# Designing a nanobody against a putative quinol monooxygenase

The target is a putative quinol monooxygenase from Cupriavidus.

Target sequence: MHAVVVTIEVLPEKRNAFRDAILTNAAQSLAIEPGCFTFDVLESPTEPAFLLYEIYRDAAAFKDHLAMRHFHDFDRATSAWLVSKKVAEYGRLESERLESKP

Starting nanobody, numbered sequentially along the chain: QVQLVESGGGLVQTGDSLRLSCAASGRTSSIIIMGWFRQAPGKERELVAAILLSDGSTYYADFAKGRFTISRDNAKNMLYLRMSSLKPEDTAVYYCAAFLKDRRDSRRGGYGYWGQGTQVTVSS

All structures and binding effects here are model predictions, and experiments might show something different.

## Design 1: Tyr111 to Trp

The predicted effect of mutating Tyr111 to Trp, in the binder's CDR3, is that binding gets weaker. Neither the starting nanobody nor this variant docks convincingly, so there are no contacts to explain the difference. We keep the starting sequence.

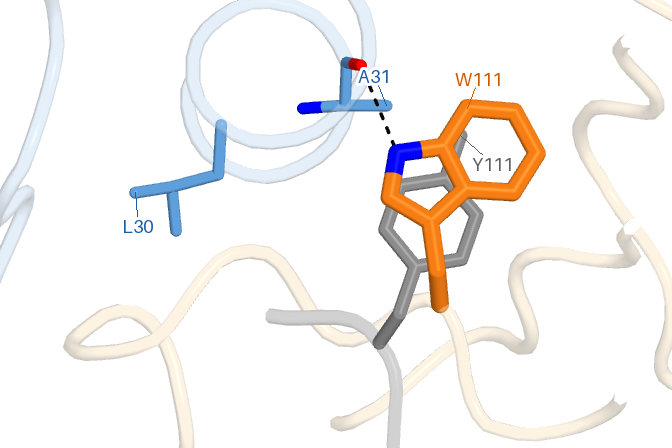
Tyr111 to Trp near target Leu30 and Ala31, with the old side chain gray, the new one orange and target residues blue. In every panel, a dashed line is a polar contact in that particular model; some don't hold up in repeat predictions, and the text doesn't count them.

## Design 2: Tyr111 to Gln

The predicted affinity conferred by Tyr111 to Gln exceeds that of the starting nanobody. A credible binding mode now appears, although Gln111 itself makes no consistent contact with the target. The benefit is presumably indirect: a slimmer, polar side chain may let CDR3 settle in a way an aromatic ring does not. This becomes the best design so far.

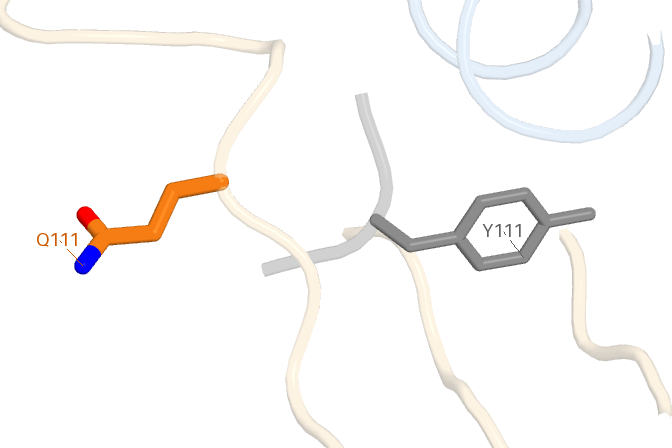
Tyr111 to Gln, with the old binder laid onto the new pose and no target residue close enough to draw.

## Design 3: Ile33 to Phe, Ala50 to Ser, Leu52 to Asn

Under Ile33 to Phe, Ala50 to Ser and Leu52 to Asn, predicted binding is severely impaired. Beforehand, CDR1's Ile33 rests against Ala27, Gln28 and Ala31 of a target helix, while in CDR2 Leu52 meets target Gln28 and Ala50 grazes target Ile32. Afterward, the binder has no reliable placement. Extra bulk or extra polarity could spoil this close fit, but we cannot separate the three mutations.

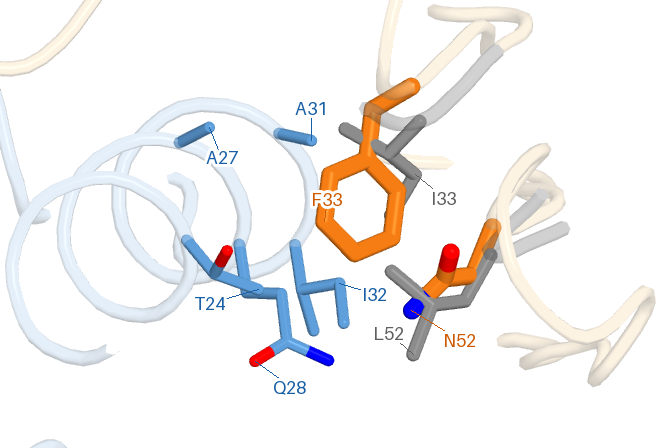
Ile33 to Phe and Leu52 to Asn, with target Thr24, Ala27, Gln28, Ala31 and Ile32.

## Design 4: Ala50 to Glu

With Ala50 to Glu, the nanobody is expected to bind far more loosely than the best design so far. The alanine only brushes target Ile32, yet replacing it is enough to leave the docking uncertain. My reading is that a longer, charged side chain has too little room and water beside that hydrophobic residue.

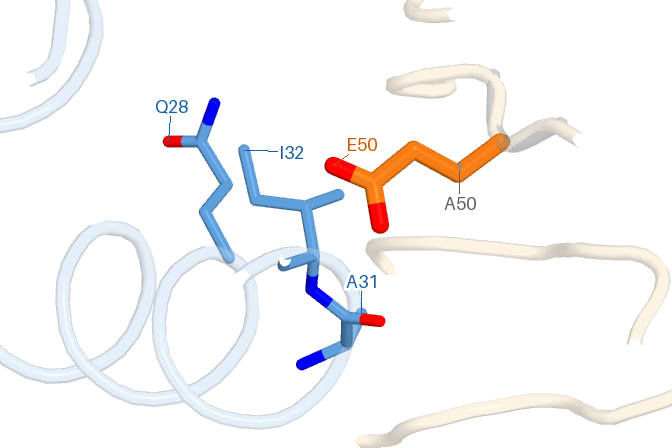
Ala50 to Glu laid onto the earlier design's pose, with target Gln28, Ala31 and Ile32.

## Design 5: Thr58 to Ser, Phe99 to Leu, Asp102 to Pro

If Thr58 to Ser, Phe99 to Leu and Asp102 to Pro are introduced, binding is expected to weaken sharply. CDR2's Thr58 only skims target Arg69 and CDR3's Asp102 has no stable partner, but Phe99, also in CDR3, covers target Leu30 and Ala31. The variant has no dependable binding mode. Losing the ring is one candidate cause, and a proline distorting the loop is another.

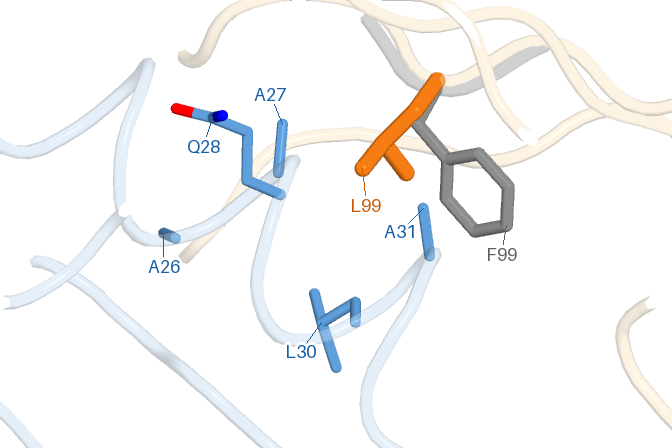
Phe99 to Leu laid onto the earlier design's pose, with target Ala26, Ala27, Gln28, Leu30 and Ala31.

## Design 6: Asp105 to Ser, Ser106 to Gly, Gly110 to Pro

The predicted effect of Asp105 to Ser, Ser106 to Gly and Gly110 to Pro, all in CDR3, is that binding gets much stronger. Positions 105 and 106 make no lasting target contact before or after. Gly110 makes none either, but Pro110 nestles against target Ala26, Ala27 and Leu30. The binder also shifts, so that its Ile32 reaches target Leu23 and its Tyr59 loses a hydrogen bond to target Gln28.

Proline offers a compact nonpolar ring to a patch of small and hydrophobic side chains, and it may stiffen the loop too. That is an attractive explanation, though the other two mutations could contribute through loop shape. All three join Gln111 in the best design so far.

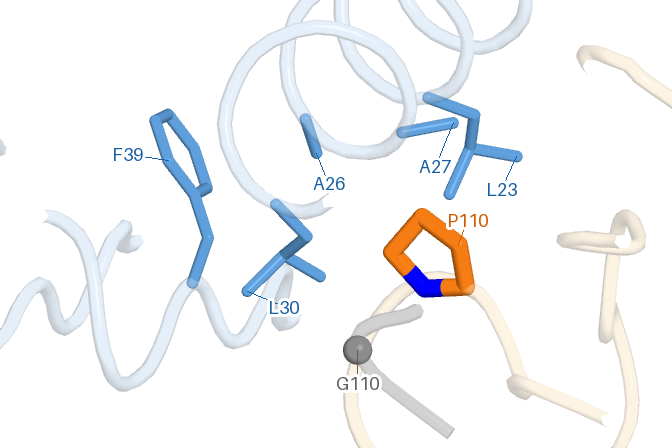
Gly110 to Pro, with the old binder laid onto the new pose and target Leu23, Ala26, Ala27, Leu30 and Phe39 shown.

## Design 7: Gln111 to Trp

The computed affinity conferred by Gln111 to Trp falls far below that of the best design so far. The glutamine has no regular contact to lose, yet with tryptophan the complex is no longer well defined. Together with designs 1 and 2, this suggests that a bulky aromatic here disturbs the loop or its approach to the target.

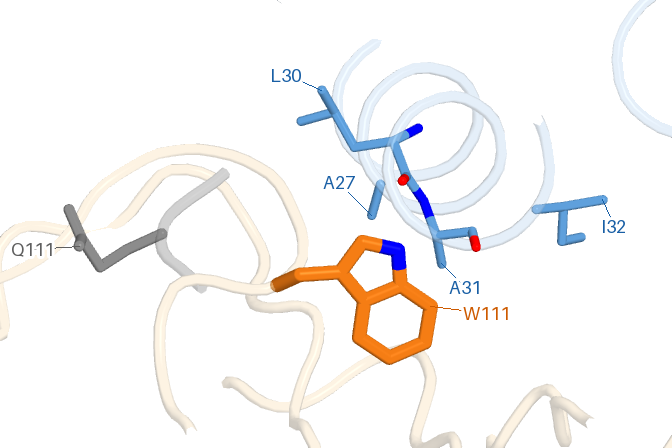
Gln111 to Trp laid onto the earlier design's pose, with target Ala27, Leu30, Ala31 and Ile32.

## Design 8: Arg103 to Phe, Gly109 to Asn, Gln111 to Trp

With Arg103 to Phe, Gly109 to Asn and Gln111 to Trp in CDR3, modelled binding is badly impaired. Of the original residues, only Gly109 stays near the target, lightly touching Leu23, Phe39, Asp40 and Val41. The variant finds no convincing orientation. Trp111 does comparable damage alone, so we learn little about the other two.

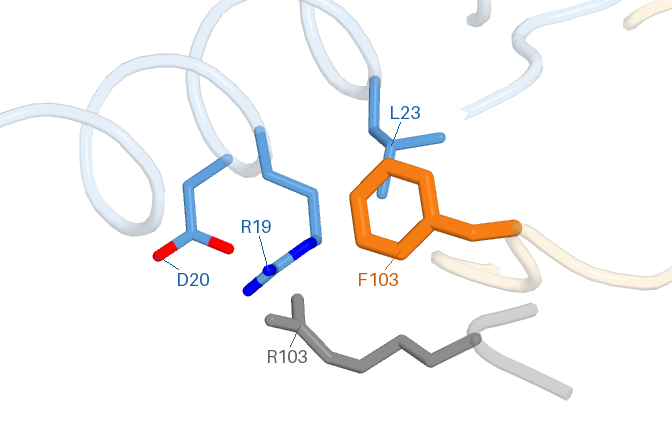
Arg103 to Phe laid onto the earlier design's pose, with target Arg19, Asp20 and Leu23.

## Design 9: Tyr59 to Arg

Tyr59 to Arg, in CDR2, is predicted to give a far looser binder than the best design so far. The tyrosine lies against target Ile32, and with arginine the docking becomes unreliable. A long, positively charged side chain seems a poor partner for that aliphatic surface.

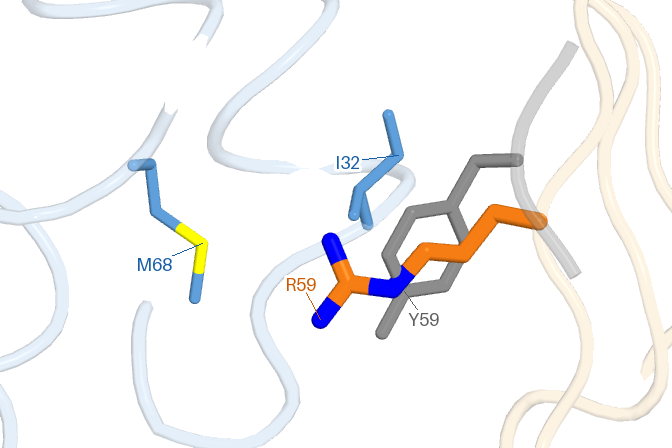
Tyr59 to Arg, with target Ile32 and Met68.

## Design 10: Leu52 to Phe, Phe99 to Leu, Gly109 to Thr

If the binder takes Leu52 to Phe, Phe99 to Leu and Gly109 to Thr, binding is predicted to drop steeply. Leu52 fits against target Thr24 and Gln28, Phe99 against target Leu30 and Ala31, and Gly109 just reaches the strand around target Asp40. No clear binding mode survives. Positions 52 and 99 remain hydrophobic, so shape may matter, but the threonine could equally be responsible.

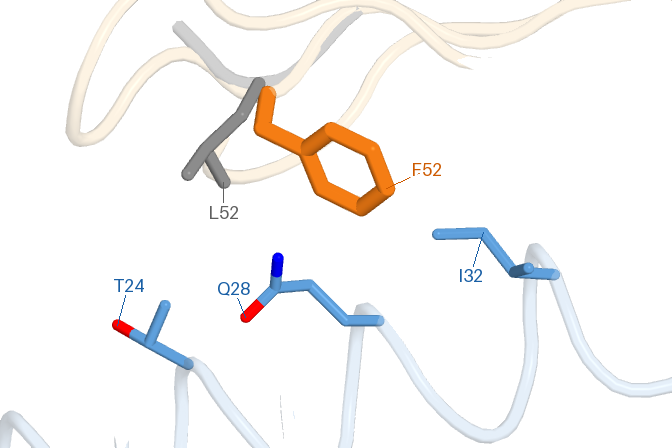
Leu52 to Phe laid onto the earlier design's pose, with target Thr24, Gln28 and Ile32.

## Design 11: Leu52 to Thr, Tyr59 to Met, Arg108 to Leu

The expected effect of Leu52 to Thr, Tyr59 to Met and Arg108 to Leu is that binding gets much weaker. The two CDR2 mutations alter the packing on target Thr24, Gln28 and Ile32. In CDR3, Arg108 lies against target Asp40 and forms a salt bridge with it, which leucine cannot do. The variant cannot be placed with any assurance, and any of these changes might be why.

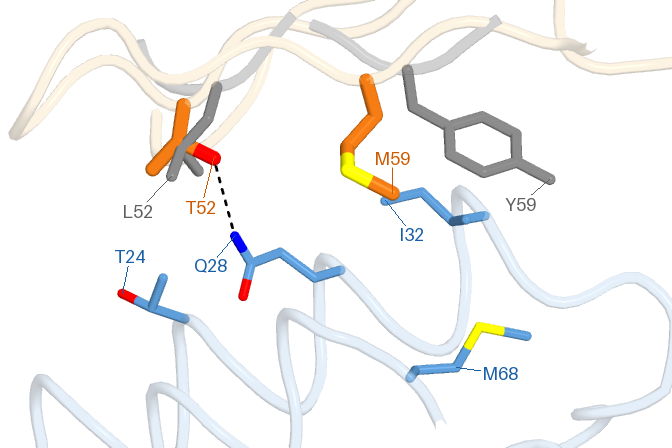
Tyr59 to Met and Leu52 to Thr, with target Thr24, Gln28, Ile32 and Met68.

## Design 12: Arg104 to Ile

The predicted affinity conferred by Arg104 to Ile trails that of the best design so far. Neither side chain at this CDR3 position engages the target consistently, and the binder's Tyr59 even regains its hydrogen bond to target Gln28. The contacts do not explain the loss.

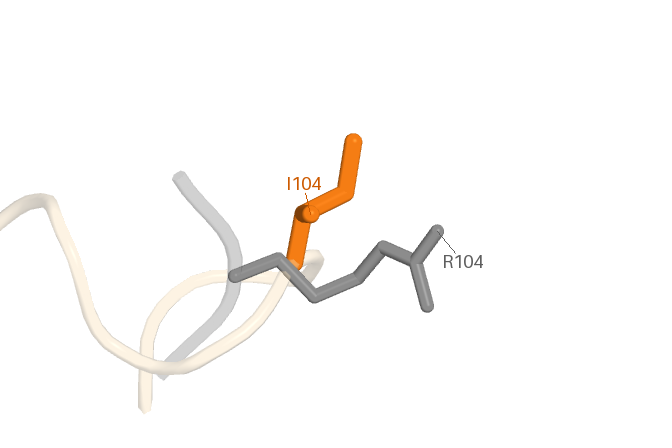
Arg104 to Ile, with no target residue close enough to draw.

## Design 13: Lys101 to Arg, Gly109 to Asn, Pro110 to Ala

Under Lys101 to Arg, Gly109 to Asn and Pro110 to Ala, all in CDR3, predicted binding is greatly impaired. Arg101 keeps the lysine's salt bridge to target Asp20 and adds packing on target Leu23. Asn109 hydrogen-bonds to the backbone of target Val41, and the binder's Arg107 gains a salt bridge to target Asp40.

Ala110, however, touches only target Ala27, giving up the proline's contacts with Ala26 and Leu30. I suspect the lost packing and rigidity outweigh the new polar bonds, although the alanine is not tested alone.

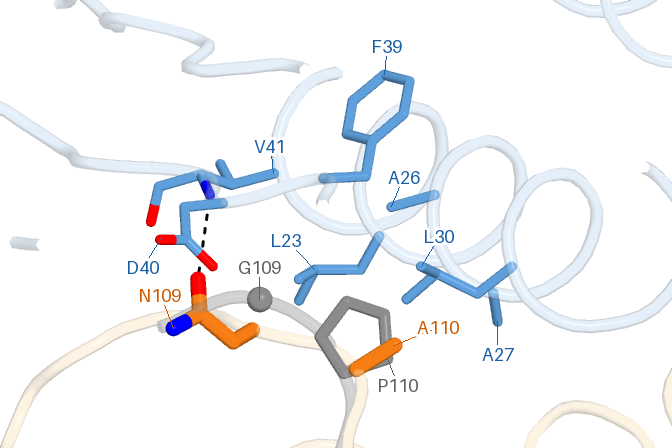
Pro110 to Ala and Gly109 to Asn, with target Leu23, Ala26, Ala27, Leu30, Phe39, Asp40 and Val41.

## Design 14: Tyr59 to Thr

Tyr59 to Thr is about level with the best design so far in computed affinity. Threonine sits against target Ile32 as tyrosine does, so the ring appears dispensable. Compared with arginine in design 9, this suggests that an uncharged side chain with some nonpolar surface can suffice. With no clear gain, Tyr59 stays.

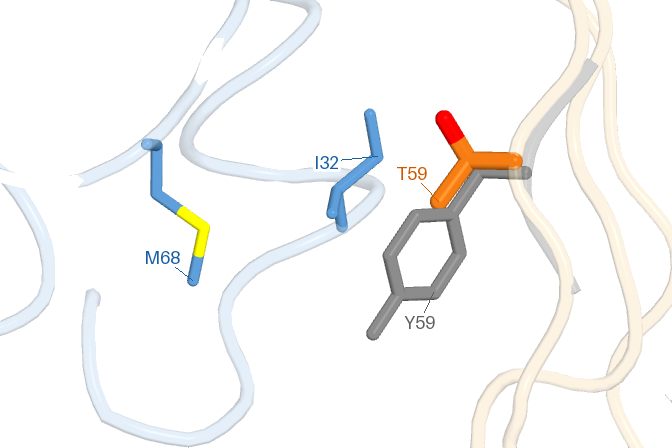
Tyr59 to Thr, with target Ile32 and Met68.

## Design 15: Phe99 to Tyr, Gly109 to Tyr, Pro110 to Phe

If Phe99 to Tyr, Gly109 to Tyr and Pro110 to Phe are introduced, binding is expected to weaken greatly. Phe99 and Pro110 together cover target Ala26, Ala27, Leu30 and Ala31, with Gly109 alongside. All three replacements are larger, and the docking loses definition. Crowding between CDR3 and the helix is a reasonable guess.

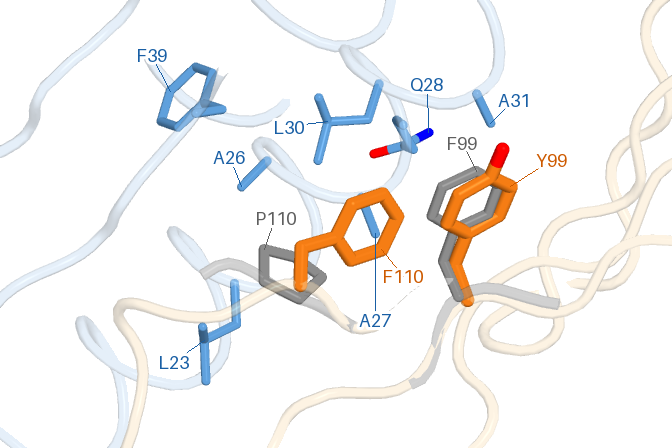
Pro110 to Phe and Phe99 to Tyr laid onto the earlier design's pose, with target residues including Ala26, Ala27, Leu30 and Ala31.

## Design 16: Ile33 to Leu, Arg108 to Tyr, Gly109 to Phe

The modelled effect of Ile33 to Leu, Arg108 to Tyr and Gly109 to Phe is that binding gets weaker. Leu33 retains the contacts with target Ala27, Gln28 and Ala31. Tyr108 gives up the salt bridge to target Asp40, instead lying against target Arg19, Leu23 and Glu43 and making a backbone-to-backbone hydrogen bond with target Val41. Phe109 leans on Asp40, which now pairs with the binder's Arg107.

Meanwhile, the binder's Phe99 loses target Leu30. The loop evidently can accommodate larger residues at 109, but this arrangement may cost it some grip on the helix.

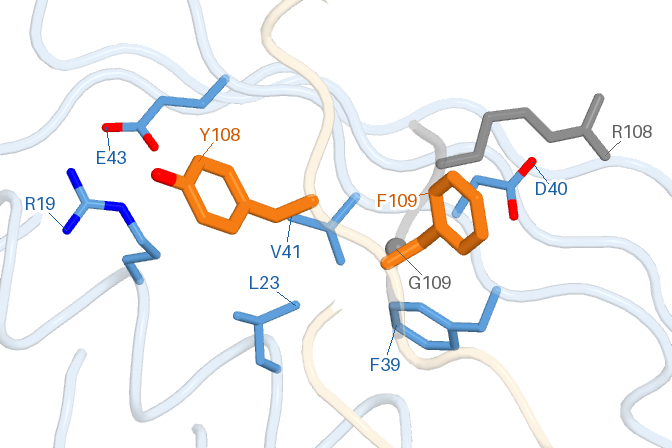
Arg108 to Tyr and Gly109 to Phe, with the old binder laid onto the new pose and target Arg19, Leu23, Phe39, Asp40, Val41 and Glu43 shown.

## Design 17: Tyr59 to Leu, Arg107 to Ser, Gly109 to Lys

The modelled affinity conferred by Tyr59 to Leu, Arg107 to Ser and Gly109 to Lys lags far behind that of the best design so far. Tyr59 contacts target Ile32, while Arg107 and Gly109 only graze the strand at target Val41. The variant has no trustworthy placement. Leucine ought to suit an isoleucine partner, so I lean toward blaming the CDR3 mutations, but nothing isolates them.

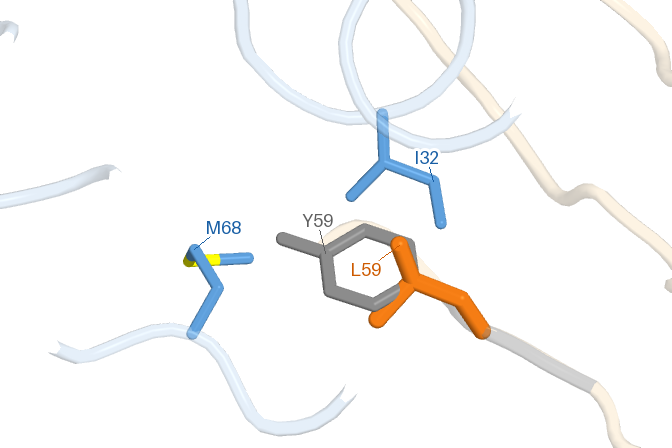
Tyr59 to Leu laid onto the earlier design's pose, with target Ile32 and Met68.

## Design 18: Ile32 to Leu, Phe99 to Leu, Arg103 to Lys

With the binder mutations Ile32 to Leu, Phe99 to Leu and Arg103 to Lys, predicted binding is heavily impaired. CDR1's Ile32 fits against target Leu23, Thr24 and Ala27, Phe99 covers target Leu30 and Ala31, and Arg103 has no fixed partner. Conservative as the mutations look, the binding mode becomes uncertain. Every design containing Leu99 fares badly, though always alongside other mutations.

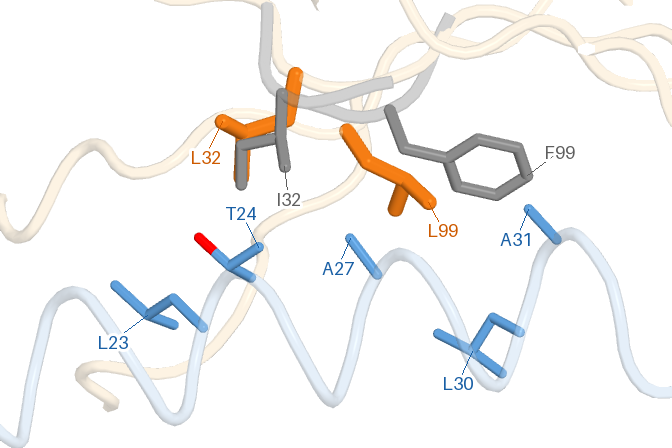
Ile32 to Leu and Phe99 to Leu, with target Leu23, Thr24, Ala27, Leu30 and Ala31.

## The best design and what this target wants

Design 6 is the best overall, carrying Asp105 to Ser, Ser106 to Gly, Gly110 to Pro and Tyr111 to Gln. It is predicted to bind far better than the starting nanobody, with moderate confidence in the interface.

Final sequence: QVQLVESGGGLVQTGDSLRLSCAASGRTSSIIIMGWFRQAPGKERELVAAILLSDGSTYYADFAKGRFTISRDNAKNMLYLRMSSLKPEDTAVYYCAAFLKDRRSGRRGPQGYWGQGTQVTVSS

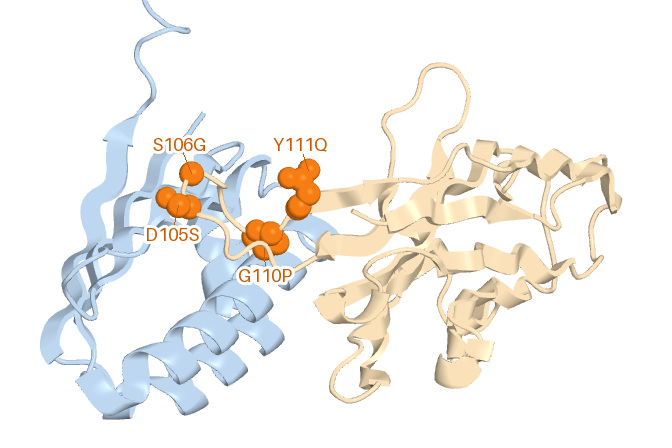
The whole final complex, with the target pale blue, the binder pale orange and side chains that differ from the start as orange spheres.

The predictions favor close nonpolar packing along the target's helical surface from Leu23 to Ile32. The binder's Ile32 and Ile33 cover Leu23, Thr24, Ala27, Gln28 and Ala31, and its Leu52 meets Thr24 and Gln28. From CDR3, the aromatic Phe99 covers Leu30 and Ala31, while the compact Pro110 fits against Ala26, Ala27 and Leu30. Framework residues Phe37 and Leu47 add contacts with target Ala31 and Ile32, respectively. Binder position 59 also meets target Ile32, with either tyrosine or threonine.

Beside this patch, the favored design pairs positive side chains with the target's acids: Lys101 with Asp20 and Arg108 with Asp40. Support for these pairs and for most of the packing residues comes from contacts and combined mutations, so their individual worth is uncertain.

The single mutations give the clearest warnings. The predictions disfavor Glu50 and Arg59, which put charge near target Ile32, as well as Ile104 in place of arginine and bulky aromatics at binder position 111, where glutamine does better. Additional hydrogen bonds and salt bridges do not rescue the variants that lose contact with the helix, so that packing is the first thing to preserve.